Q: The target is a DUF4440 domain-containing protein from Actinomycetes: MTAREEVVRHHRVIERWLSGEPGQEFAEFERAHADAFTLTGPDGRTLEREQVMRQVRDLRGAAPGLRIEIRDVRVVAESGPLLVAAYQEWQEGGARRSTVVFRRAGEELRWLHLQETWLNPPA

The starting binder is a nanobody: QVQLVESGGGLVQAGDSLRLSCAASGRTFSISHMAWFRQAPGKEREFVAAIDWSSGRQYYADSVRGRFTISKDNAKNTVNLRMNSLKSEDTAIYYCAAARGPKGVYVLFPENYDYWGQGTQVTVSS

The predicted pose of the binder on its target:
Amino acid sequence: MTAREEVVRHHRVIERWLSGEPGQEFAEFERAHADAFTLTGPDGRTLEREQVMRQVRDLRGAAPGLRIEIRDVRVVAESGPLLVAAYQEWQEGGARRSTVVFRRAGEELRWLHLQETWLNPPA
Amino acid sequence: QVQLVESGGGLVQAGDSLRLSCAASGRTFSISHMAWFRQAPGKEREFVAAIDWSSGRQYYADSVRGRFTISKDNAKNTVNLRMNSLKSEDTAIYYCAAARGPKGVYVLFPENYDYWGQGTQVTVSS
């Protein structure tokens, strides 16, 4: 699994869950994240894995018609079990630049830490 | 600055309805969307509903869809939450929030909101 493949795969899962597509399971979203997963958003606040899972679980179907486009995935560094990638997340109403730290787990990449900032905030 | 004031909370019975209102004042022309979040004792703040200010597009958490309706009144710079078929699980402090920032999926997450009210208590007895 390449970093590009995992970034795209994970955002398709998010897109399907939030848009309410039938058959998308929350467990697929949940197990992508390492046990120690943390998320730091554009406001500088950091959420723990459990907080993110609780937040997202109740959001099934909350954004009908949501489309997410991933752009410019680049591997920044690799060392042992860790891989660092950067990418852009584009959708109607905004875009973010993201840096992710993955931990390798067999052939899979688990999301260990995600940090995001606004790329093009709306006027 | 934008100031938000919630009203309409109270004690009700399961199955009852309530209407919450949130009045926005100050530099309200910059607001892109408004939302309701709630926080029960011992739990984290969670998304309830949001509305895109320009388009009127509505967003709902799964747990409230079909029971709650968010609406806006542009003339009064208010957002309302009509809550029907209330359950004990809906007991929480309800917070109004507003943001100038990005829309779409970003309306669902509290870190994207710039302004917050002080909250109004809703208690649903069984």

Where do they meet?

A: With each chain numbered sequentially, the binder's CDR3 lies against a nonpolar patch that includes target L18, V56, L59 and L66, and against strands bearing Q91, R96 and W118. CDR2 and framework residues meet the target's stretch from Q51 to P64. All structures and binding effects here are computed estimates, untested by experiment.

Q: What's the verdict on R57Y with F109Y?

A: Unfavourable, with much weaker predicted binding. Originally, binder R57 in CDR2 hydrogen-bonds to the backbone of target P64, while F109 in CDR3 rests against target Q55, V56 and L59. The mutant has no reliable modelled placement, so its contacts are unknown.

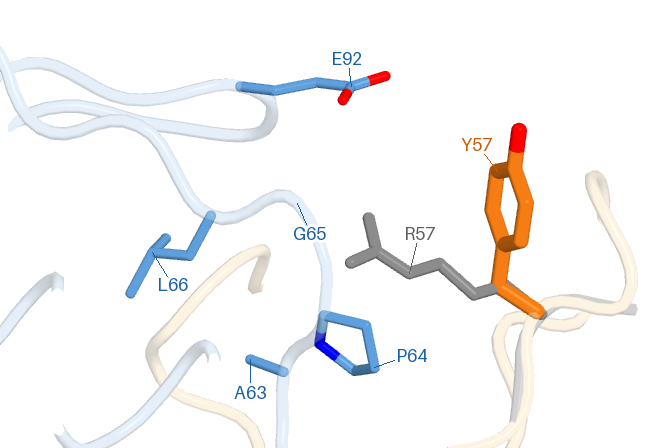
R57Y laid onto the earlier design's pose near target P64 and G65, with the old side chain gray, the new one orange and target residues blue. These views use one predicted model apiece and draw its polar contacts as dashes; only those that persist from model to model count as bonds in the text.

Q: What happens to binding with F109Y alone?

A: It probably deteriorates sharply, again with no dependable pose. Tyrosine adds only a hydroxyl, which may be hard to accommodate beside nonpolar target V56 and L59. This replacement could account for the previous result by itself, leaving R57Y unjudged.

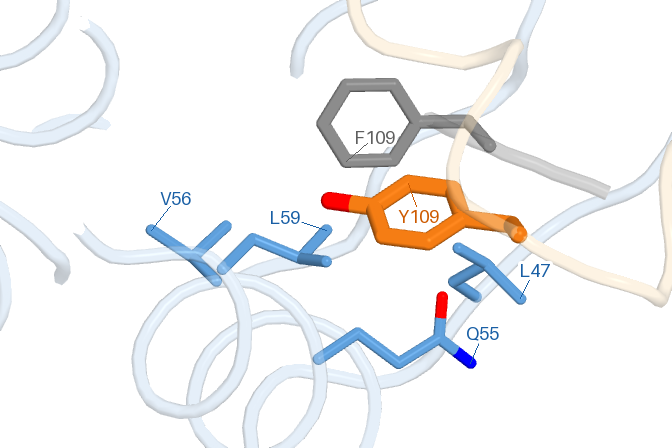
F109Y beside target Q55, V56 and L59.

Q: Does Y59F with L108M reduce binding?

A: Yes, greatly, in the prediction. Binder Y59 in CDR2 normally touches target A63, and L108 in CDR3 sits among target L18, L59 and A62. Removing a hydroxyl and swapping a branched chain for a flexible one seem mild, yet no trustworthy pose emerges. Either could be responsible.

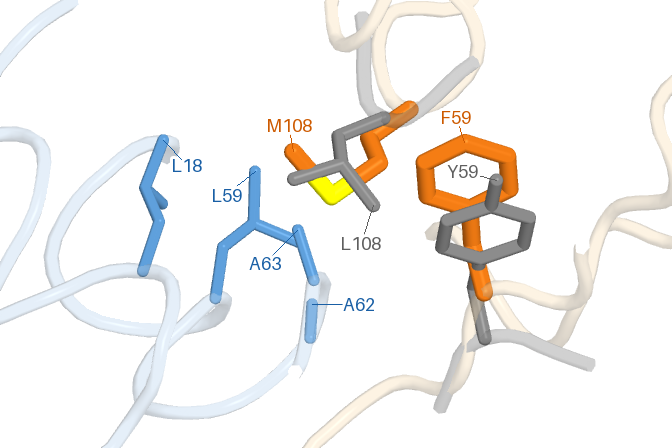
L108M and Y59F near target L18, L59, A62 and A63.

Q: Is R57F with Y106F a neutral change?

A: No, it's predicted to be very detrimental, and the pose is unresolved. Phenylalanine side chains can make neither binder R57's hydrogen bond to target P64 nor the one from Y106, in CDR3, to target E89. Those losses might matter, but their effects can't be separated.

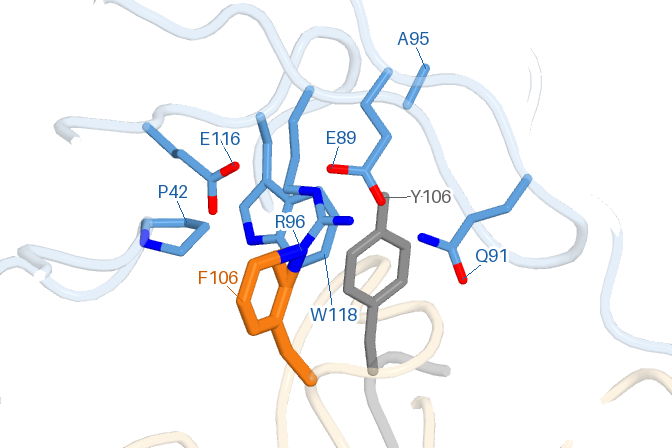
Y106F among target E89, Q91, R96 and W118.

Q: How would you classify E111N?

A: Neutral for predicted affinity. Both side chains at this CDR3 position touch target D43, while binder F109 loses contact with target V56. Removing a negative charge beside an aspartate sounds helpful, but brings no evident gain. The starting design remains the current lead.

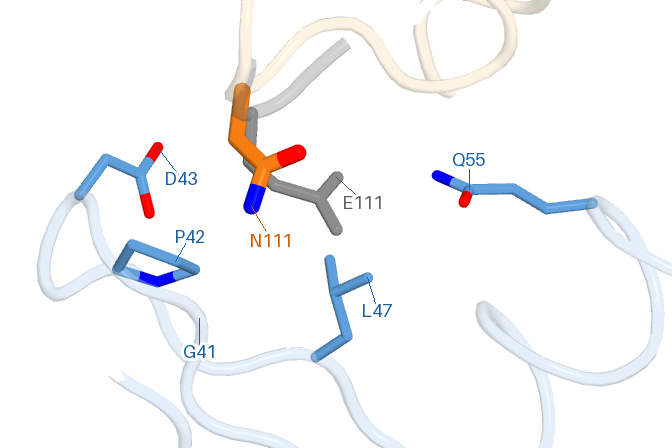
E111N next to target P42 and D43.

Q: What's the verdict on P102F with P110Y?

A: Neutral: modelled binding is about unchanged, so neither CDR3 replacement is kept. Binder position 102 trades target W118 and P122 for G93, G94, A95 and P121. Y110, like the proline, only grazes the target, and binder V105 loses target L18. The larger rings seem to rearrange contacts without net benefit.

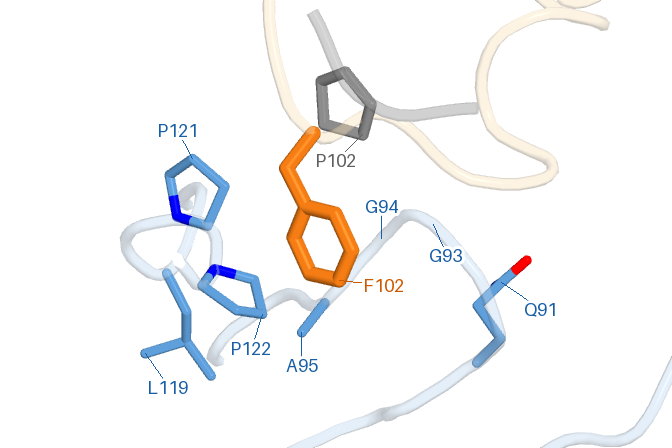
P102F near target G93, G94, A95 and P121.

Q: What happens when the binder carries G104L?

A: Binding probably deteriorates severely, with no credible pose. Binder G104 only brushes target Q91 and E92, so its contacts explain little. CDR3 may need a backbone shape that glycine allows, or may lack room for leucine.

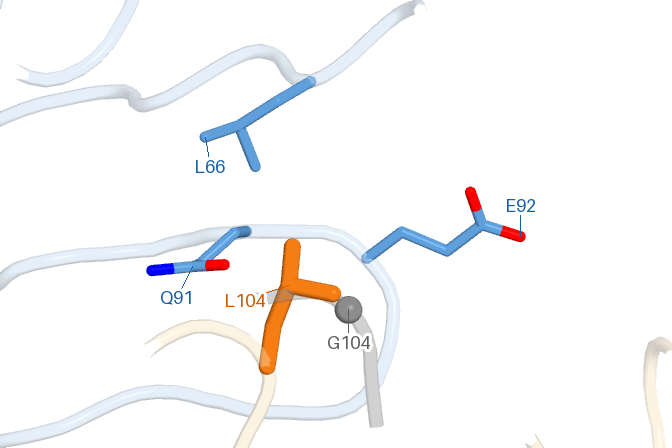
G104L beside target L66, Q91 and E92.

Q: Does L108Q reduce binding?

A: Yes, a large reduction is predicted, and the mutant can't be placed reliably. Binder L108's neighbours, target L18, L59 and A62, are nonpolar, so a glutamine amide would probably give up water without finding good hydrogen-bond partners.

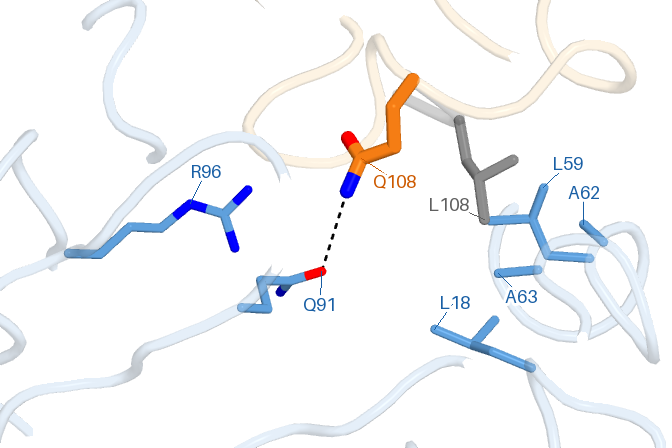
L108Q among target L18, L59 and A62.

Q: Is E111T with N112L neutral?

A: No, it's detrimental in the model. In the binder's CDR3, position 111 shifts from target D43 to R45. L112 keeps target W118 and reaches P42 and D43, but loses asparagine's hydrogen bond to R96. Although binder F109 gains target L47, V105 loses side-chain contact with target L66 and Q91, and Y106 loses its bond to E89. That wider disturbance may explain the decline.

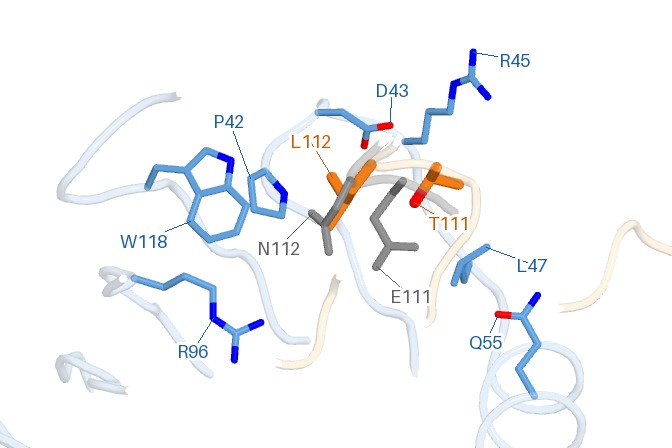
N112L and E111T near target D43, R45, R96 and W118.

Q: How would you classify Y59L with F109S?

A: Strongly affinity-reducing, by prediction, with no settled pose. The binder loses aromatic rings beside target A63 and against Q55, V56 and L59. Small, polar serine would plausibly leave that second surface uncovered, though Y59L may contribute too.

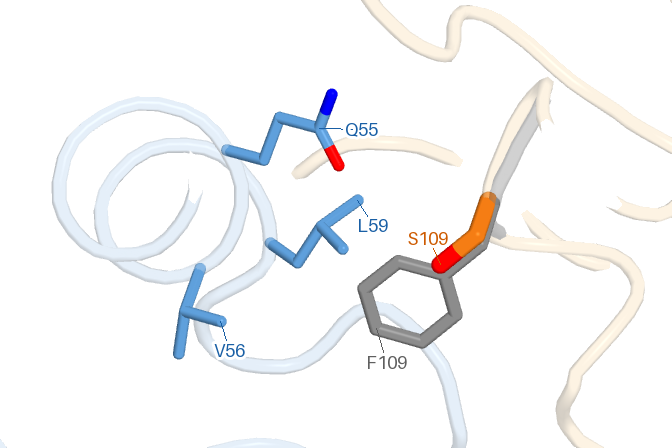
F109S facing target Q55, V56 and L59.

Q: What's the verdict on P110R with N112H?

A: Neutral, with similar expected binding. Binder R110 brings a positive charge near target R45, H112 loses the bond to target R96 and only skims W118, and F109 loses target V56. The contacts don't explain why this costs so little. The current lead is still the starting design.

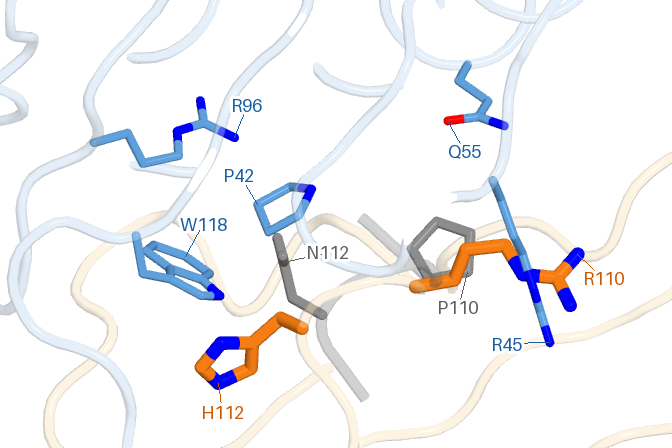
N112H and P110R near target R45, R96 and W118.

Q: What happens to binding with F29S and E111G?

A: It probably improves, and this mutant becomes the current lead. Binder position 29, in CDR1, has no stable target contact before or after. G111 largely withdraws from target D43, and F109 loses target V56. Charge relief alone seems insufficient, since E111N is neutral. Glycine's flexibility or an indirect effect of S29 could help, but neither is isolated.

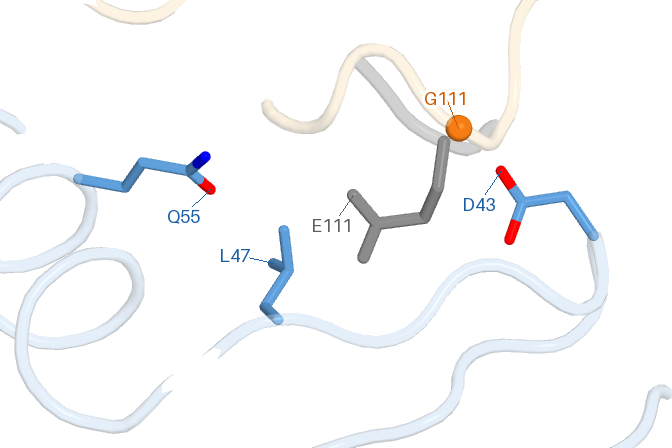
E111G near target D43, L47 and Q55.

Q: Does adding V105A reduce binding?

A: No, it increases predicted binding and joins the current lead. At this CDR3 position, alanine keeps the contact with target L66 and the backbone hydrogen bond to Q91, while giving up valine's side-chain contacts with L18 and Q91. Binder N112 also regains its bond to target R96. The smaller residue may let the loop settle more comfortably.

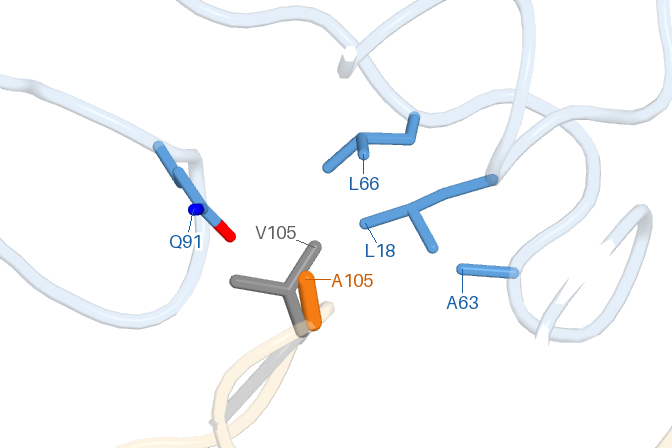
V105A among target L18, L66 and Q91.

Q: Is Y106W neutral on that background?

A: No, it's predicted to be beneficial and is carried forward. Tryptophan gives up tyrosine's hydrogen bond to target E89 but still lies against E89, Q91, G94, R96 and W118, and adds A95. Binder F109 gains target Q55, while P102 loses target P122. Broader coverage of the strands apparently outweighs the lost bond.

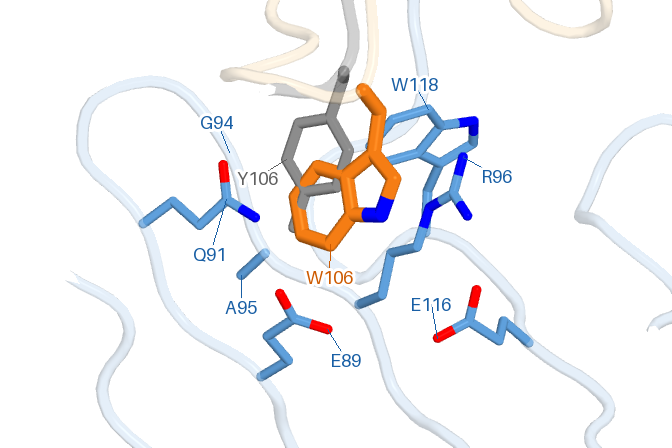
Y106W against target E89, Q91, A95, R96 and W118.

Q: How would you classify the reversal A105V?

A: Affinity-reducing in the model, so alanine stays. Binder V105 recovers its contacts with target L18 and Q91 and keeps the backbone bond, yet fares worse. This supports the idea that valine crowds the spot: more contact needn't mean a better fit.

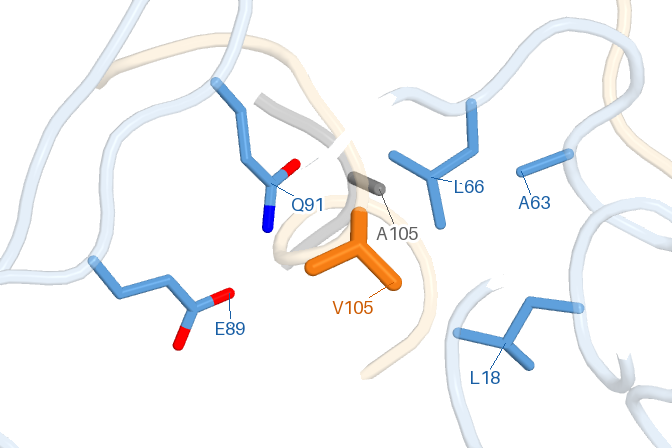
A105V beside target L18, L66 and Q91.

Q: What's the verdict on N112Y?

A: Neutral: predicted binding holds, and the current lead stays. Binder Y112 keeps target W118 but loses the bond to R96. Binder P102 takes over from K103 against W118, while K103 and G104 lose their backbone bonds to target G93. The extra aromatic surface may merely offset those losses.

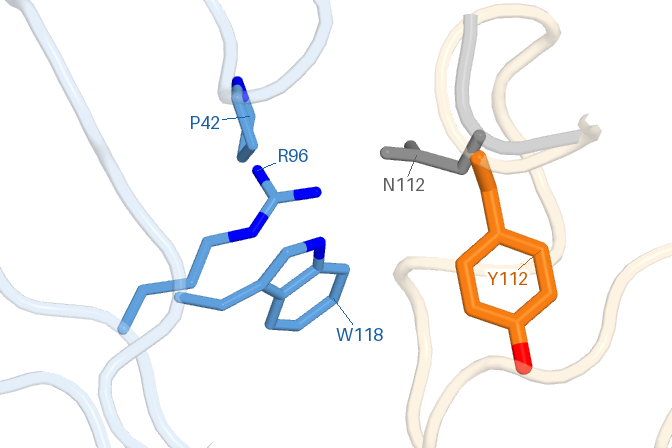
N112Y near target P42, R96 and W118.

Q: Which design is best overall?

A: The one carrying F29S, V105A, Y106W and E111G, with a confidently modelled interface and far better predicted binding than the start: QVQLVESGGGLVQAGDSLRLSCAASGRTSSISHMAWFRQAPGKEREFVAAIDWSSGRQYYADSVRGRFTISKDNAKNTVNLRMNSLKSEDTAIYYCAAARGPKGAWVLFPGNYDYWGQGTQVTVSS

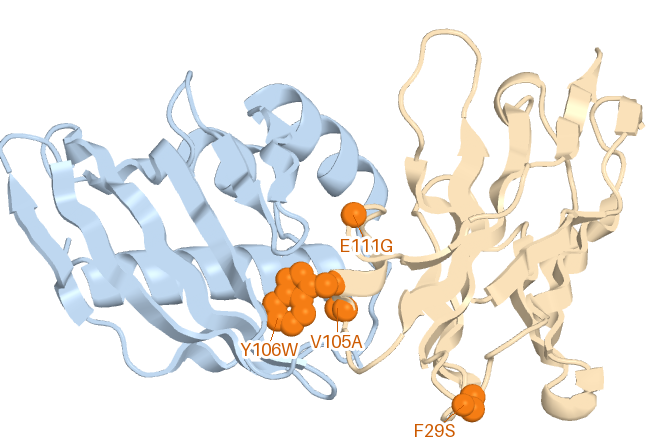
The whole final complex, target pale blue and binder pale orange, with side chains that differ from the start as orange spheres.

Q: What does this target want from a binder?

A: The predictions favor a CDR3 with glycine at 104, a small alanine at 105 beside target L66, and a broad tryptophan at 106 across the strands. Nonpolar L108 and F109 cover the patch around target L59. Binder positions 110 to 112 are more tolerant, though E111T with N112L is unfavourable.

Outside CDR3, the modelled interface uses binder E44 against target R54, F47 against L59, and R57, Y59, D62, S63 and R65 along target D58 to P64, though none is tested alone. The predictions argue against extra bulk at binder 104 or 105, and against polar groups at 108 or 109, even a single hydroxyl on F109.